# Side-chain replacements in a minibinder against PqqD

Target, the pyrroloquinoline quinone biosynthesis peptide chaperone PqqD from Alphaproteobacteria: MTDSAVPRFATGMKFRFDTVRERWVVLGPERLFLPDETAVEVLKLVDGQRSLDDIADALAARFDAPRETIAVDVAAMLRDLAEKGAIRL

Starting minibinder, 93 residues: PARRTRSPGQVEEEIDPKYIRAFRRALRELGKYVDKEDIHEWLHAFAYIAEKNGVDPEKMAEALVEVVREKGKKLKDLDPAEVLKEALRRVLQ

Modelled complex:
Amino acid sequence: MTDSAVPRFATGMKFRFDTVRERWVVLGPERLFLPDETAVEVLKLVDGQRSLDDIADALAARFDAPRETIAVDVAAMLRDLAEKGAIRL
Amino acid sequence: PARRTRSPGQVEEEIDPKYIRAFRRALRELGKYVDKEDIHEWLHAFAYIAEKNGVDPEKMAEALVEVVREKGKKLKDLDPAEVLKEALRRVLQ
Repeated sequence: MTDSAVPRFATGMKFRFDTVRERWVVLGPERLFLPDETAVEVLKLVDGQRSLDDIADALAARFDAPRETIAVDVAAMLRDLAEKGAIRL
Repeated sequence: PARRTRSPGQVEEEIDPKYIRAFRRALRELGKYVDKEDIHEWLHAFAYIAEKNGVDPEKMAEALVEVVREKGKKLKDLDPAEVLKEALRRVLQ
């Protein structure tokens, strides 16, 4: 199945470097998500223009991992965040 | 698989209402120093520092107001880490 969905941060959610925690966070009004290092690299590519396939391609160009594995992980991660309300697909 | 996929490495935090109430009180006192943007970043930073250090949210809020007024800049022009660490120092002394 092609994954042409275009993720974007849900209304009110922002992806920022938190200087207090010294890490990247997804910041909402009263919610905070603490992505791990791998998730941070995916979220840096969430811009409302790149599809899931585009994100997987960009990561495959940078990391020495099979594109198929990256695509599965990206899709699973972003769908989970969408279920939690941080991302819109 | 038919099984639900677990979220790899994504941790969610919620803010205890006592920190929200104290921070909102500080915002009312700060008035003109507050822009509508970035207040959520300040709330999360405030709650994190106060909770991690076990300090009274109301005293931390009072110290925050003092520090911001002394610097004389809007919240958007201040670094939350710098300001809240100074506020914390005042509460702990």

The site centers on the target's L32–P35 strand, with helical residues such as M77 and L81 on one side, and R16, V20, R21 and the P29–E30 loop on the other. The starting binder pairs its short strand with the target's strand and lays its second helix across V20, L27 and P29.

All structures and outcomes here are computed, not measured.

## 1. G9→H + A45→V

G9→H + A45→V seems to leave predicted affinity about intact. In the binder's N-terminal loop, H9 adds hydrogen bonds to target D36 and rests against T38 and M77. In the second helix, V45 only grazes target V20, where alanine packs. Several other contacts lapse too, so gains and losses may cancel. The starting sequence remains the working design.

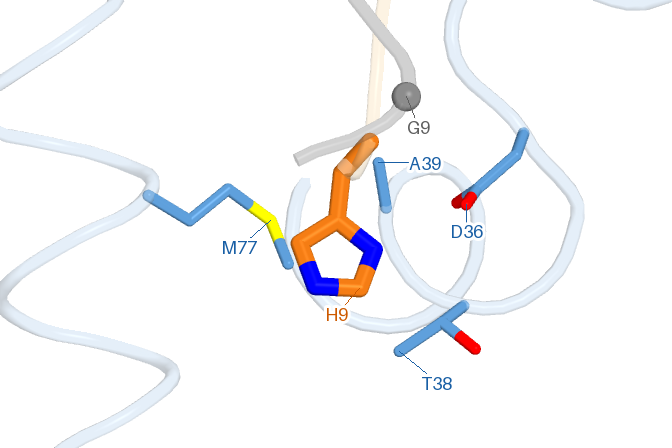
G9→H near target D36, T38 and M77, with the old side chain gray, the new one orange and target residues blue. The close-ups each come from a single predicted structure, whose polar contacts are dashed; the text counts only contacts that most of the models share.

## 2. Y48→S + L88→Y

With Y48→S + L88→Y, modelled binding drops, and the binder cannot be placed reliably. In the working design, Y48 extends from the second helix onto target V20 and R21, a surface serine is too small to cover. That is a plausible cause, although L88, in the fifth helix and without steady target contact, could matter through the fold. Neither replacement is kept.

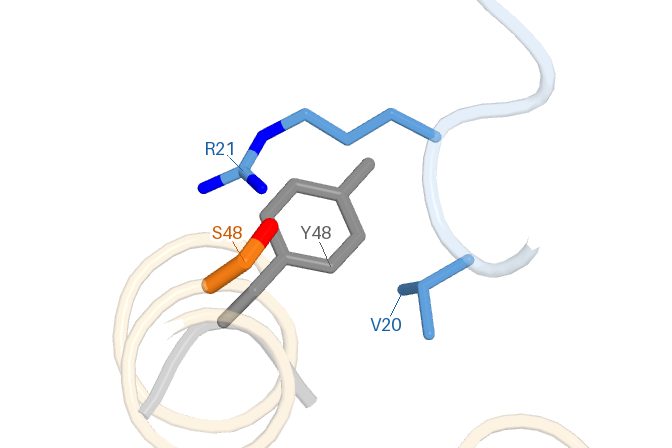
Y48→S beside target V20 and R21.

## 3. E13→I

Relative to the working design, E13→I gives a roughly equivalent predicted binder. Just past the binder's strand, isoleucine gives up the salt bridge to target R21, keeps the backbone hydrogen bond to L32, and packs against both L32 and L34. Nonpolar contact appears able to substitute for the charge pair. The working design retains E13.

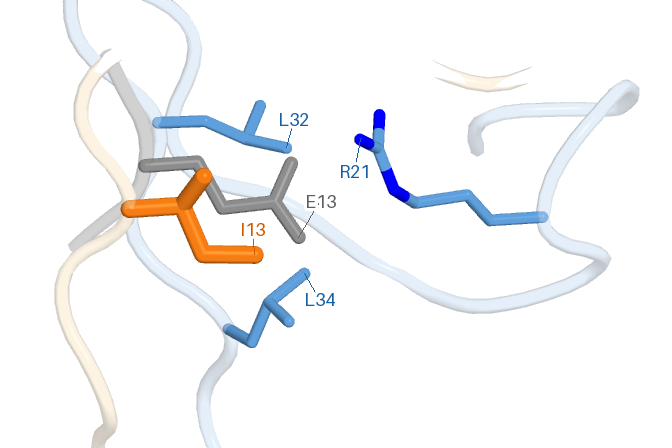
E13→I among target R21, L32 and L34.

## 4. E41→F + Y48→Q + P80→F

The predicted affinity conferred by E41→F + Y48→Q + P80→F trails that of the working design, and the docking is uncertain. Phenylalanine cannot reproduce binder E41's salt bridge to target R16, and glutamine lacks the ring that Y48 lays on V20 and R21. P80, in the fifth helix, has no lasting target contact. The blame cannot be divided, and the set is discarded.

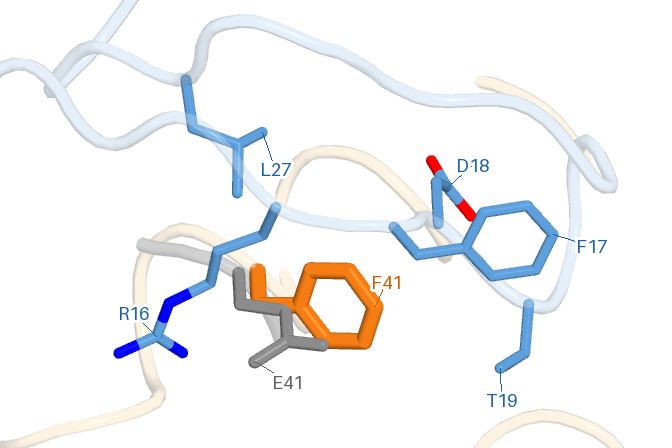
E41→F near target R16 and L27.

## 5. S7→D + V11→L + E14→D

S7→D + V11→L + E14→D seems to diminish predicted affinity, leaving no dependable model of the complex. Binder loop residues S7 and E14 only brush target K84 and E30, respectively, while strand residue V11 bonds through its backbone to L34 and packs against it. Leucine's weaker preference for strands may contribute, but the contacts do not identify a cause. All are dropped.

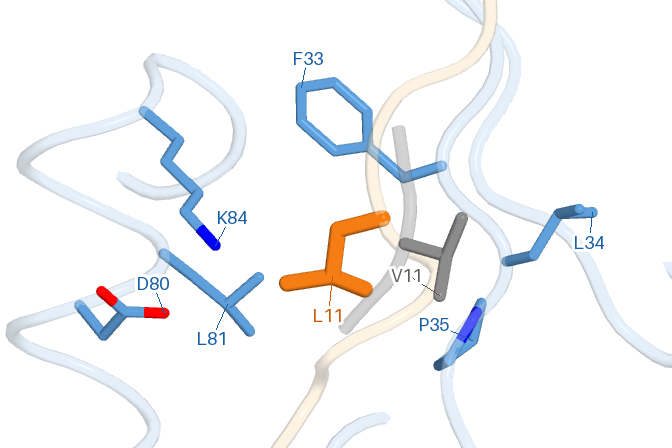
V11→L near target F33, L34 and P35.

## 6. V11→E + H40→P

With V11→E + H40→P, binding rises in the model. Binder E11 keeps valine's backbone bond and packing with target L34, and P40 rests on target P29 as histidine does. Elsewhere, binder Q10 leaves P35 and binder R24 loses its salt bridge to E30, so contacts do not explain the gain. Proline may stabilize the start of the second helix, but its effect is not isolated. The pair enters the working design.

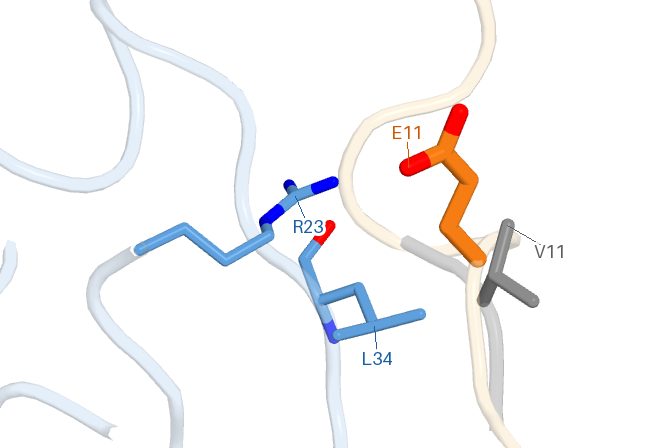
V11→E beside target R23 and L34.

## 7. P8→N + E41→K + L43→V

Relative to the working design, P8→N + E41→K + L43→V makes a much poorer predicted binder, with no trustworthy placement. Lysine puts a positive charge where binder E41 pairs with target R16, making repulsion a likely contributor. Binder P8 only skims D36, and L43 only skims P29 and E30, though valine is also less suited to a helix. None is kept.

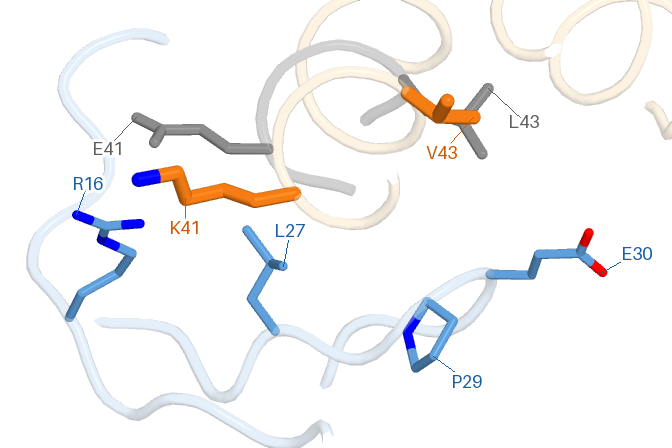
E41→K and L43→V, laid onto the earlier design's pose, near target R16, L27, P29 and E30.

## 8. E14→G

The computed affinity conferred by E14→G about equals that of the working design. This binder loop glutamate makes only glancing contact with target E30 and R31, and glycine still grazes E30. The side chain appears to contribute little. The working design is unchanged.

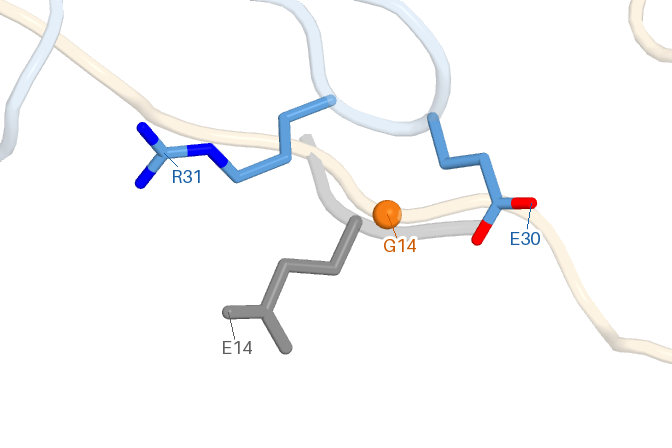
E14→G near target E30 and R31.

## 9. P8→K + H44→D

P8→K + H44→D seems to lower predicted affinity, and the binder's position becomes uncertain. Binder P8 is marginal here, but H44, in the second helix, nests among target L27, E30, R31 and L32 and hydrogen-bonds to the backbone of G28 and R31. Aspartate is shorter, cannot donate hydrogen bonds when charged, and brings negative charge near E30. It is the likelier cause, and both replacements are dropped.

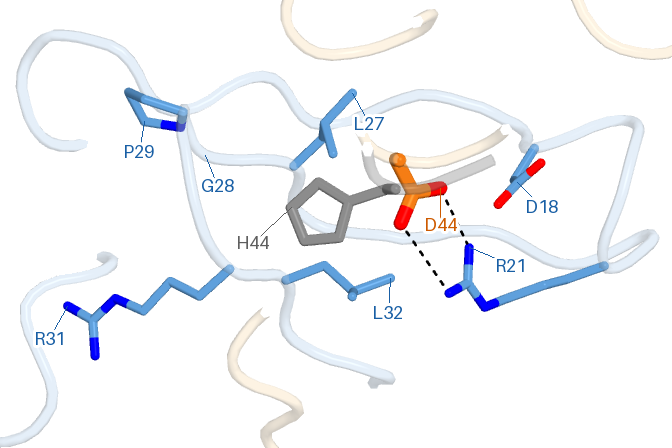
H44→D among target L27, G28, R31 and L32.

## 10. P8→R + E37→Y + P40→V

With P8→R + E37→Y + P40→V, modelled binding falls. Binder R8 loses proline's light touch on target D36. In the second helix, Y37 gains a backbone hydrogen bond to target K14, and V40 still packs on P29. Binder I15 also gains a backbone bond to E30. These contacts do not account for the decline, though removing prolines may loosen the binder. The set is not kept.

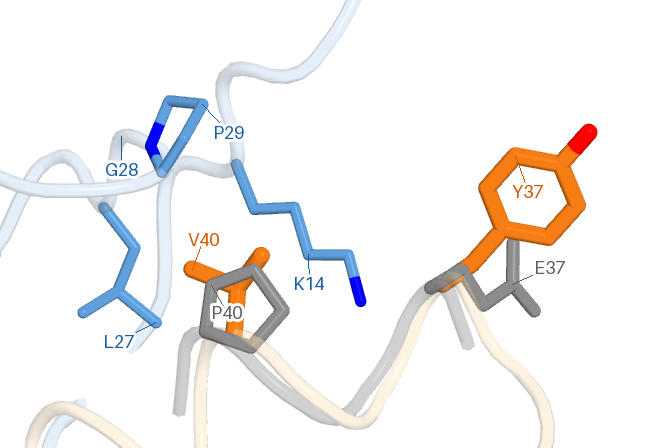
P40→V and E37→Y near target K14, G28 and P29.

## 11. E12→L + I15→K + H44→D

Relative to the working design, E12→L + I15→K + H44→D gives a poorer predicted binder that lacks a reliable pose. Leucine cannot form binder E12's salt bridge to target R31, lysine replaces the loop isoleucine resting on E30, and the H44 ring is again removed. The result agrees with trial 9 without isolating H44. The working design stands.

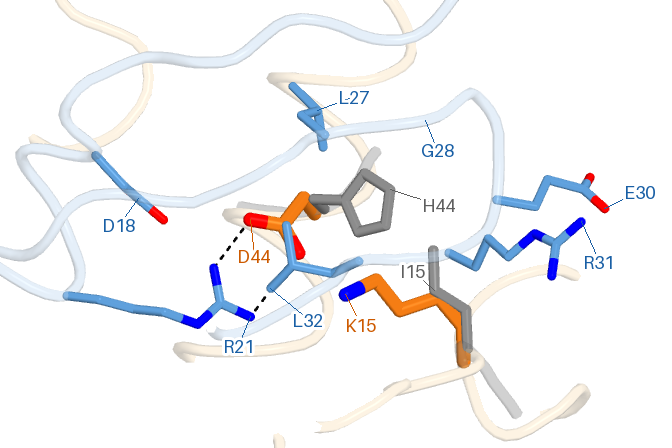
H44→D and I15→K near target G28, E30, R31 and L32.

## 12. E13→I + K36→R

The predicted affinity conferred by E13→I + K36→R roughly matches that of the working design. Binder I13 again forfeits the salt bridge to target R21 while holding the backbone bond to L32 and the packing on L32 and L34. Binder position 36, in the second helix, makes no steady contact as either residue. The E13 charge again looks dispensable, but neither replacement is adopted.

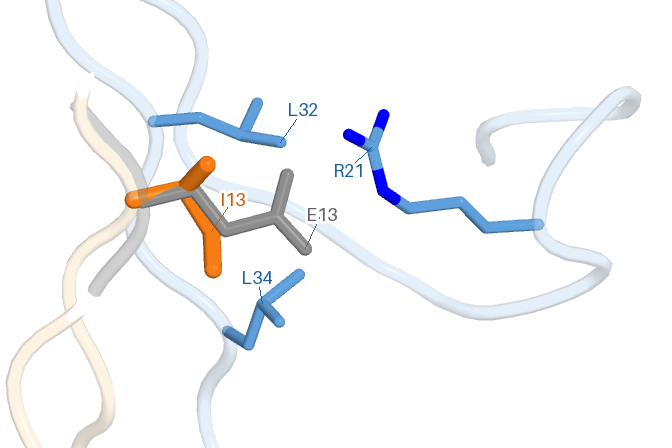
E13→I beside target R21, L32 and L34.

## 13. R6→K + Q10→V + K85→R

R6→K + Q10→V + K85→R seems to enhance predicted affinity greatly. In the working design, strand residue Q10 only brushes target D80 and K84, whereas V10 settles against F33, P35, M77 and L81. Valine favors strands and suits this nonpolar patch. The preceding binder loop also engages, with S7 hydrogen-bonding to target D73 and P8 packing on T38 and A39.

Binder K6 and R85 only graze target T38 and T19, respectively. V10 is therefore the most plausible driver, though it is not tested alone. All three join the working design.

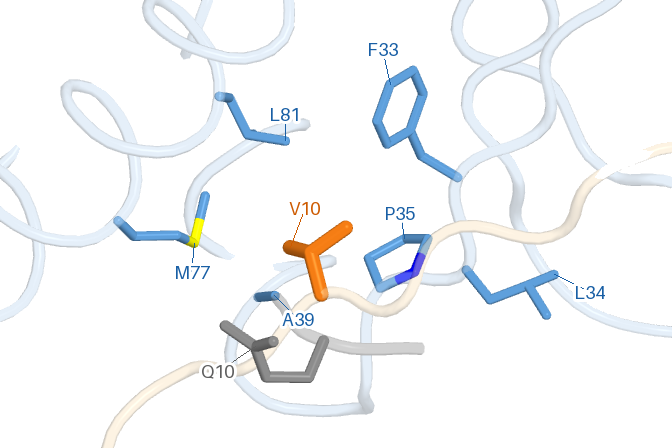
Q10→V among target F33, P35, M77 and L81, with the old binder laid onto the new pose.

## 14. L43→F

With L43→F alone, modelled binding rises sharply. From the second helix, leucine scarcely reaches target P29 and E30, while phenylalanine packs on E30. The broad ring probably covers the nonpolar stem of that glutamate better. Binder P40 also gains contact with target G28, E37 bonds through its backbone to K14, and E13 regains L32, although H44 leaves L27. F43 is carried forward.

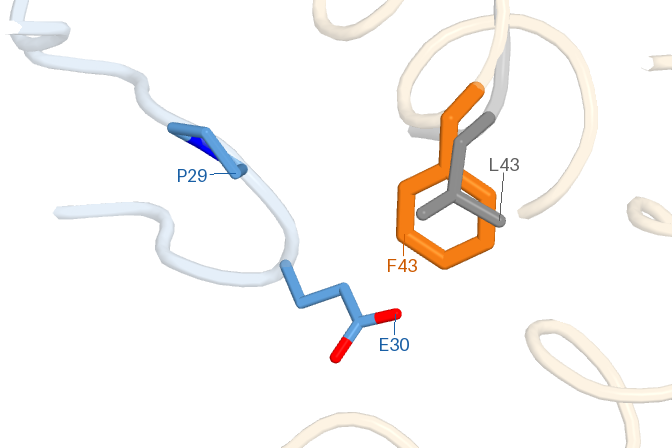
L43→F beside target P29 and E30.

## 15. S7→Y

Relative to the working design, S7→Y makes a poorer predicted binder. Binder S7 hydrogen-bonds to target D73, whereas tyrosine only skirts D36 and D73. Its hydroxyl probably sits too far from the loop backbone to make the same bond. Binder R24 recovers its salt bridge to E30, but E37 loses its bond to K14. Serine stays.

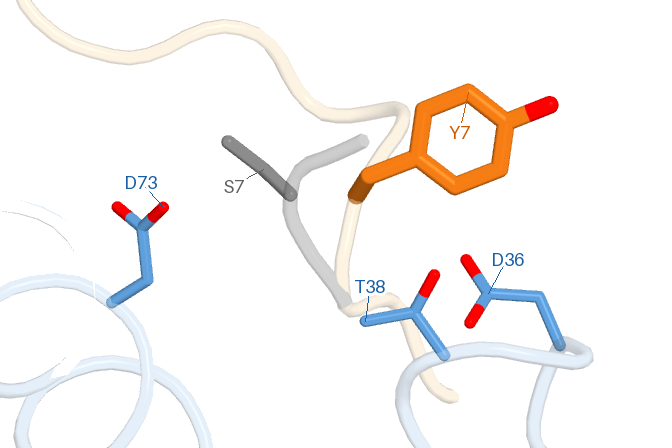
S7→Y near target D36, T38 and D73.

## 16. E11→Q + E12→P

The computed affinity conferred by E11→Q + E12→P falls short of the working design's. Binder Q11 preserves the backbone bond to target L34. P12 still packs on F33 but loses the salt bridge to R31, and proline is generally a poor fit within a strand. Binder I15 also leaves E30. Position 12 is the stronger suspect, and the pair is dropped.

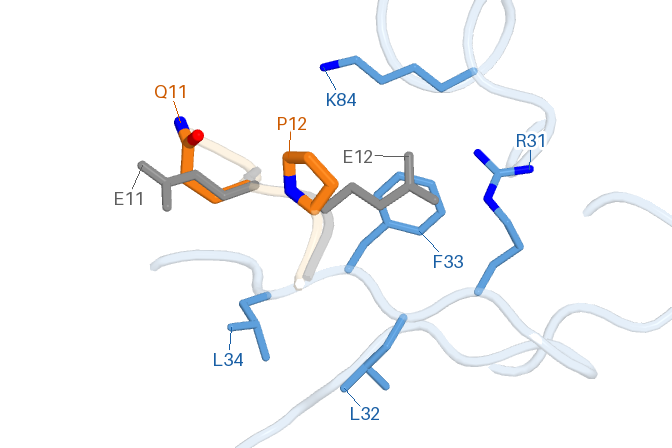
E12→P and E11→Q along target R31, L32, F33 and L34.

## 17. E12→L + A81→R

E12→L + A81→R seems to diminish predicted affinity severely. Binder L12 packs on target R31 and F33 but cannot pair with the arginine's charge. In the fifth helix, R81 packs on target V20, which alanine only grazes. Binder I15 and H44 both lose contact with E30. The missing salt bridge and the added bulk may each contribute, and neither replacement is kept.

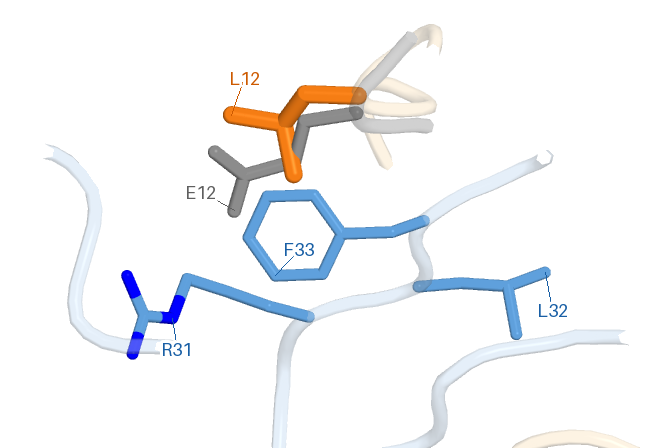
E12→L beside target R31, L32 and F33.

## 18. T5→I + E12→L + P40→N

With T5→I + E12→L + P40→N, binding drops in the model. Binder I5 loses threonine's faint contact with target F63 and A65, and N40 packs on G28 and P29 as proline does. L12 keeps F33 but again lacks the salt bridge to R31. Every variant that removes E12 fares worse, which suggests the charge matters, although each carries other replacements. The set is discarded.

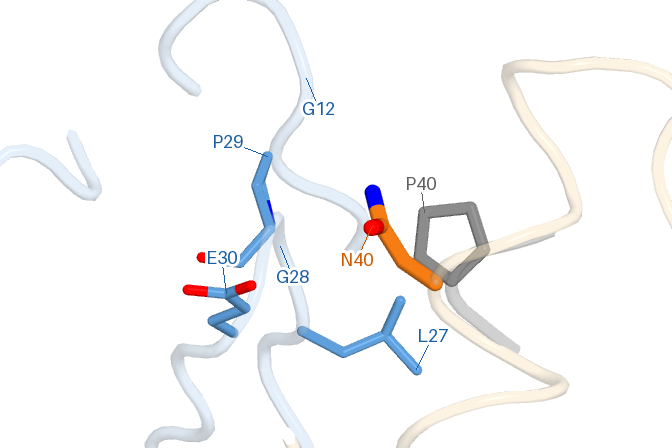
P40→N near target G28, P29 and E30.

## The resulting design

The best design is the one from trial 14, carrying R6→K + Q10→V + V11→E + H40→P + L43→F + K85→R. Its interface is modelled with confidence, and its predicted binding far exceeds that of the start.

Final sequence: PARRTKSPGVEEEEIDPKYIRAFRRALRELGKYVDKEDIPEWFHAFAYIAEKNGVDPEKMAEALVEVVREKGKKLKDLDPAEVLREALRRVLQ

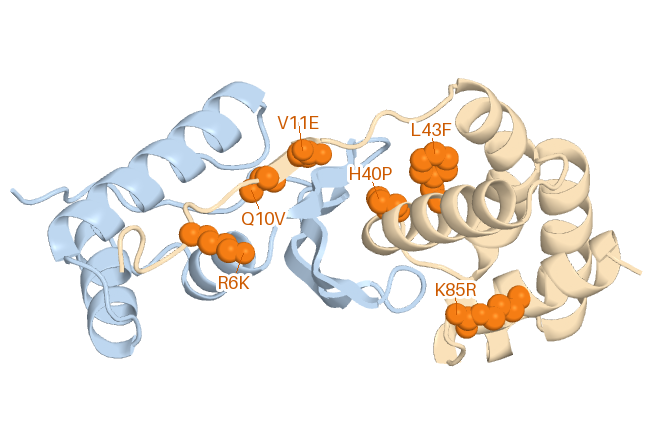
The whole final complex, with the target pale blue, the binder pale orange and side chains that differ from the start as orange spheres.

## What this target wants

The predictions favor a binder whose backbone pairs with target D36, L34 and L32 through positions 9, 11 and 13. Along this stretch, they favor a compact nonpolar residue at 10 for the F33/P35/M77/L81 patch and glutamate at 12 opposite R31. In the preceding loop, serine at 7 reaches D73 and proline at 8 packs on the target's helices. Position 13 accepts glutamate or isoleucine, and 14 tolerates glycine.

On the binder's second helix, the best-supported preference is phenylalanine at 43 against target E30. Combined replacements also point to proline at 40 against G28 and P29, glutamate at 41 for R16, histidine at 44 for the G28–R31 backbone, and tyrosine at 48 over V20 and R21.

The predictions disfavor tyrosine at 7 and, less certainly, removing the acid at 12 or 41, putting aspartate at 44, or losing the ring at 48. Added contacts alone do not ensure a predicted gain, so the existing charge pairs at 12 and 41 are best preserved while nonpolar packing is improved.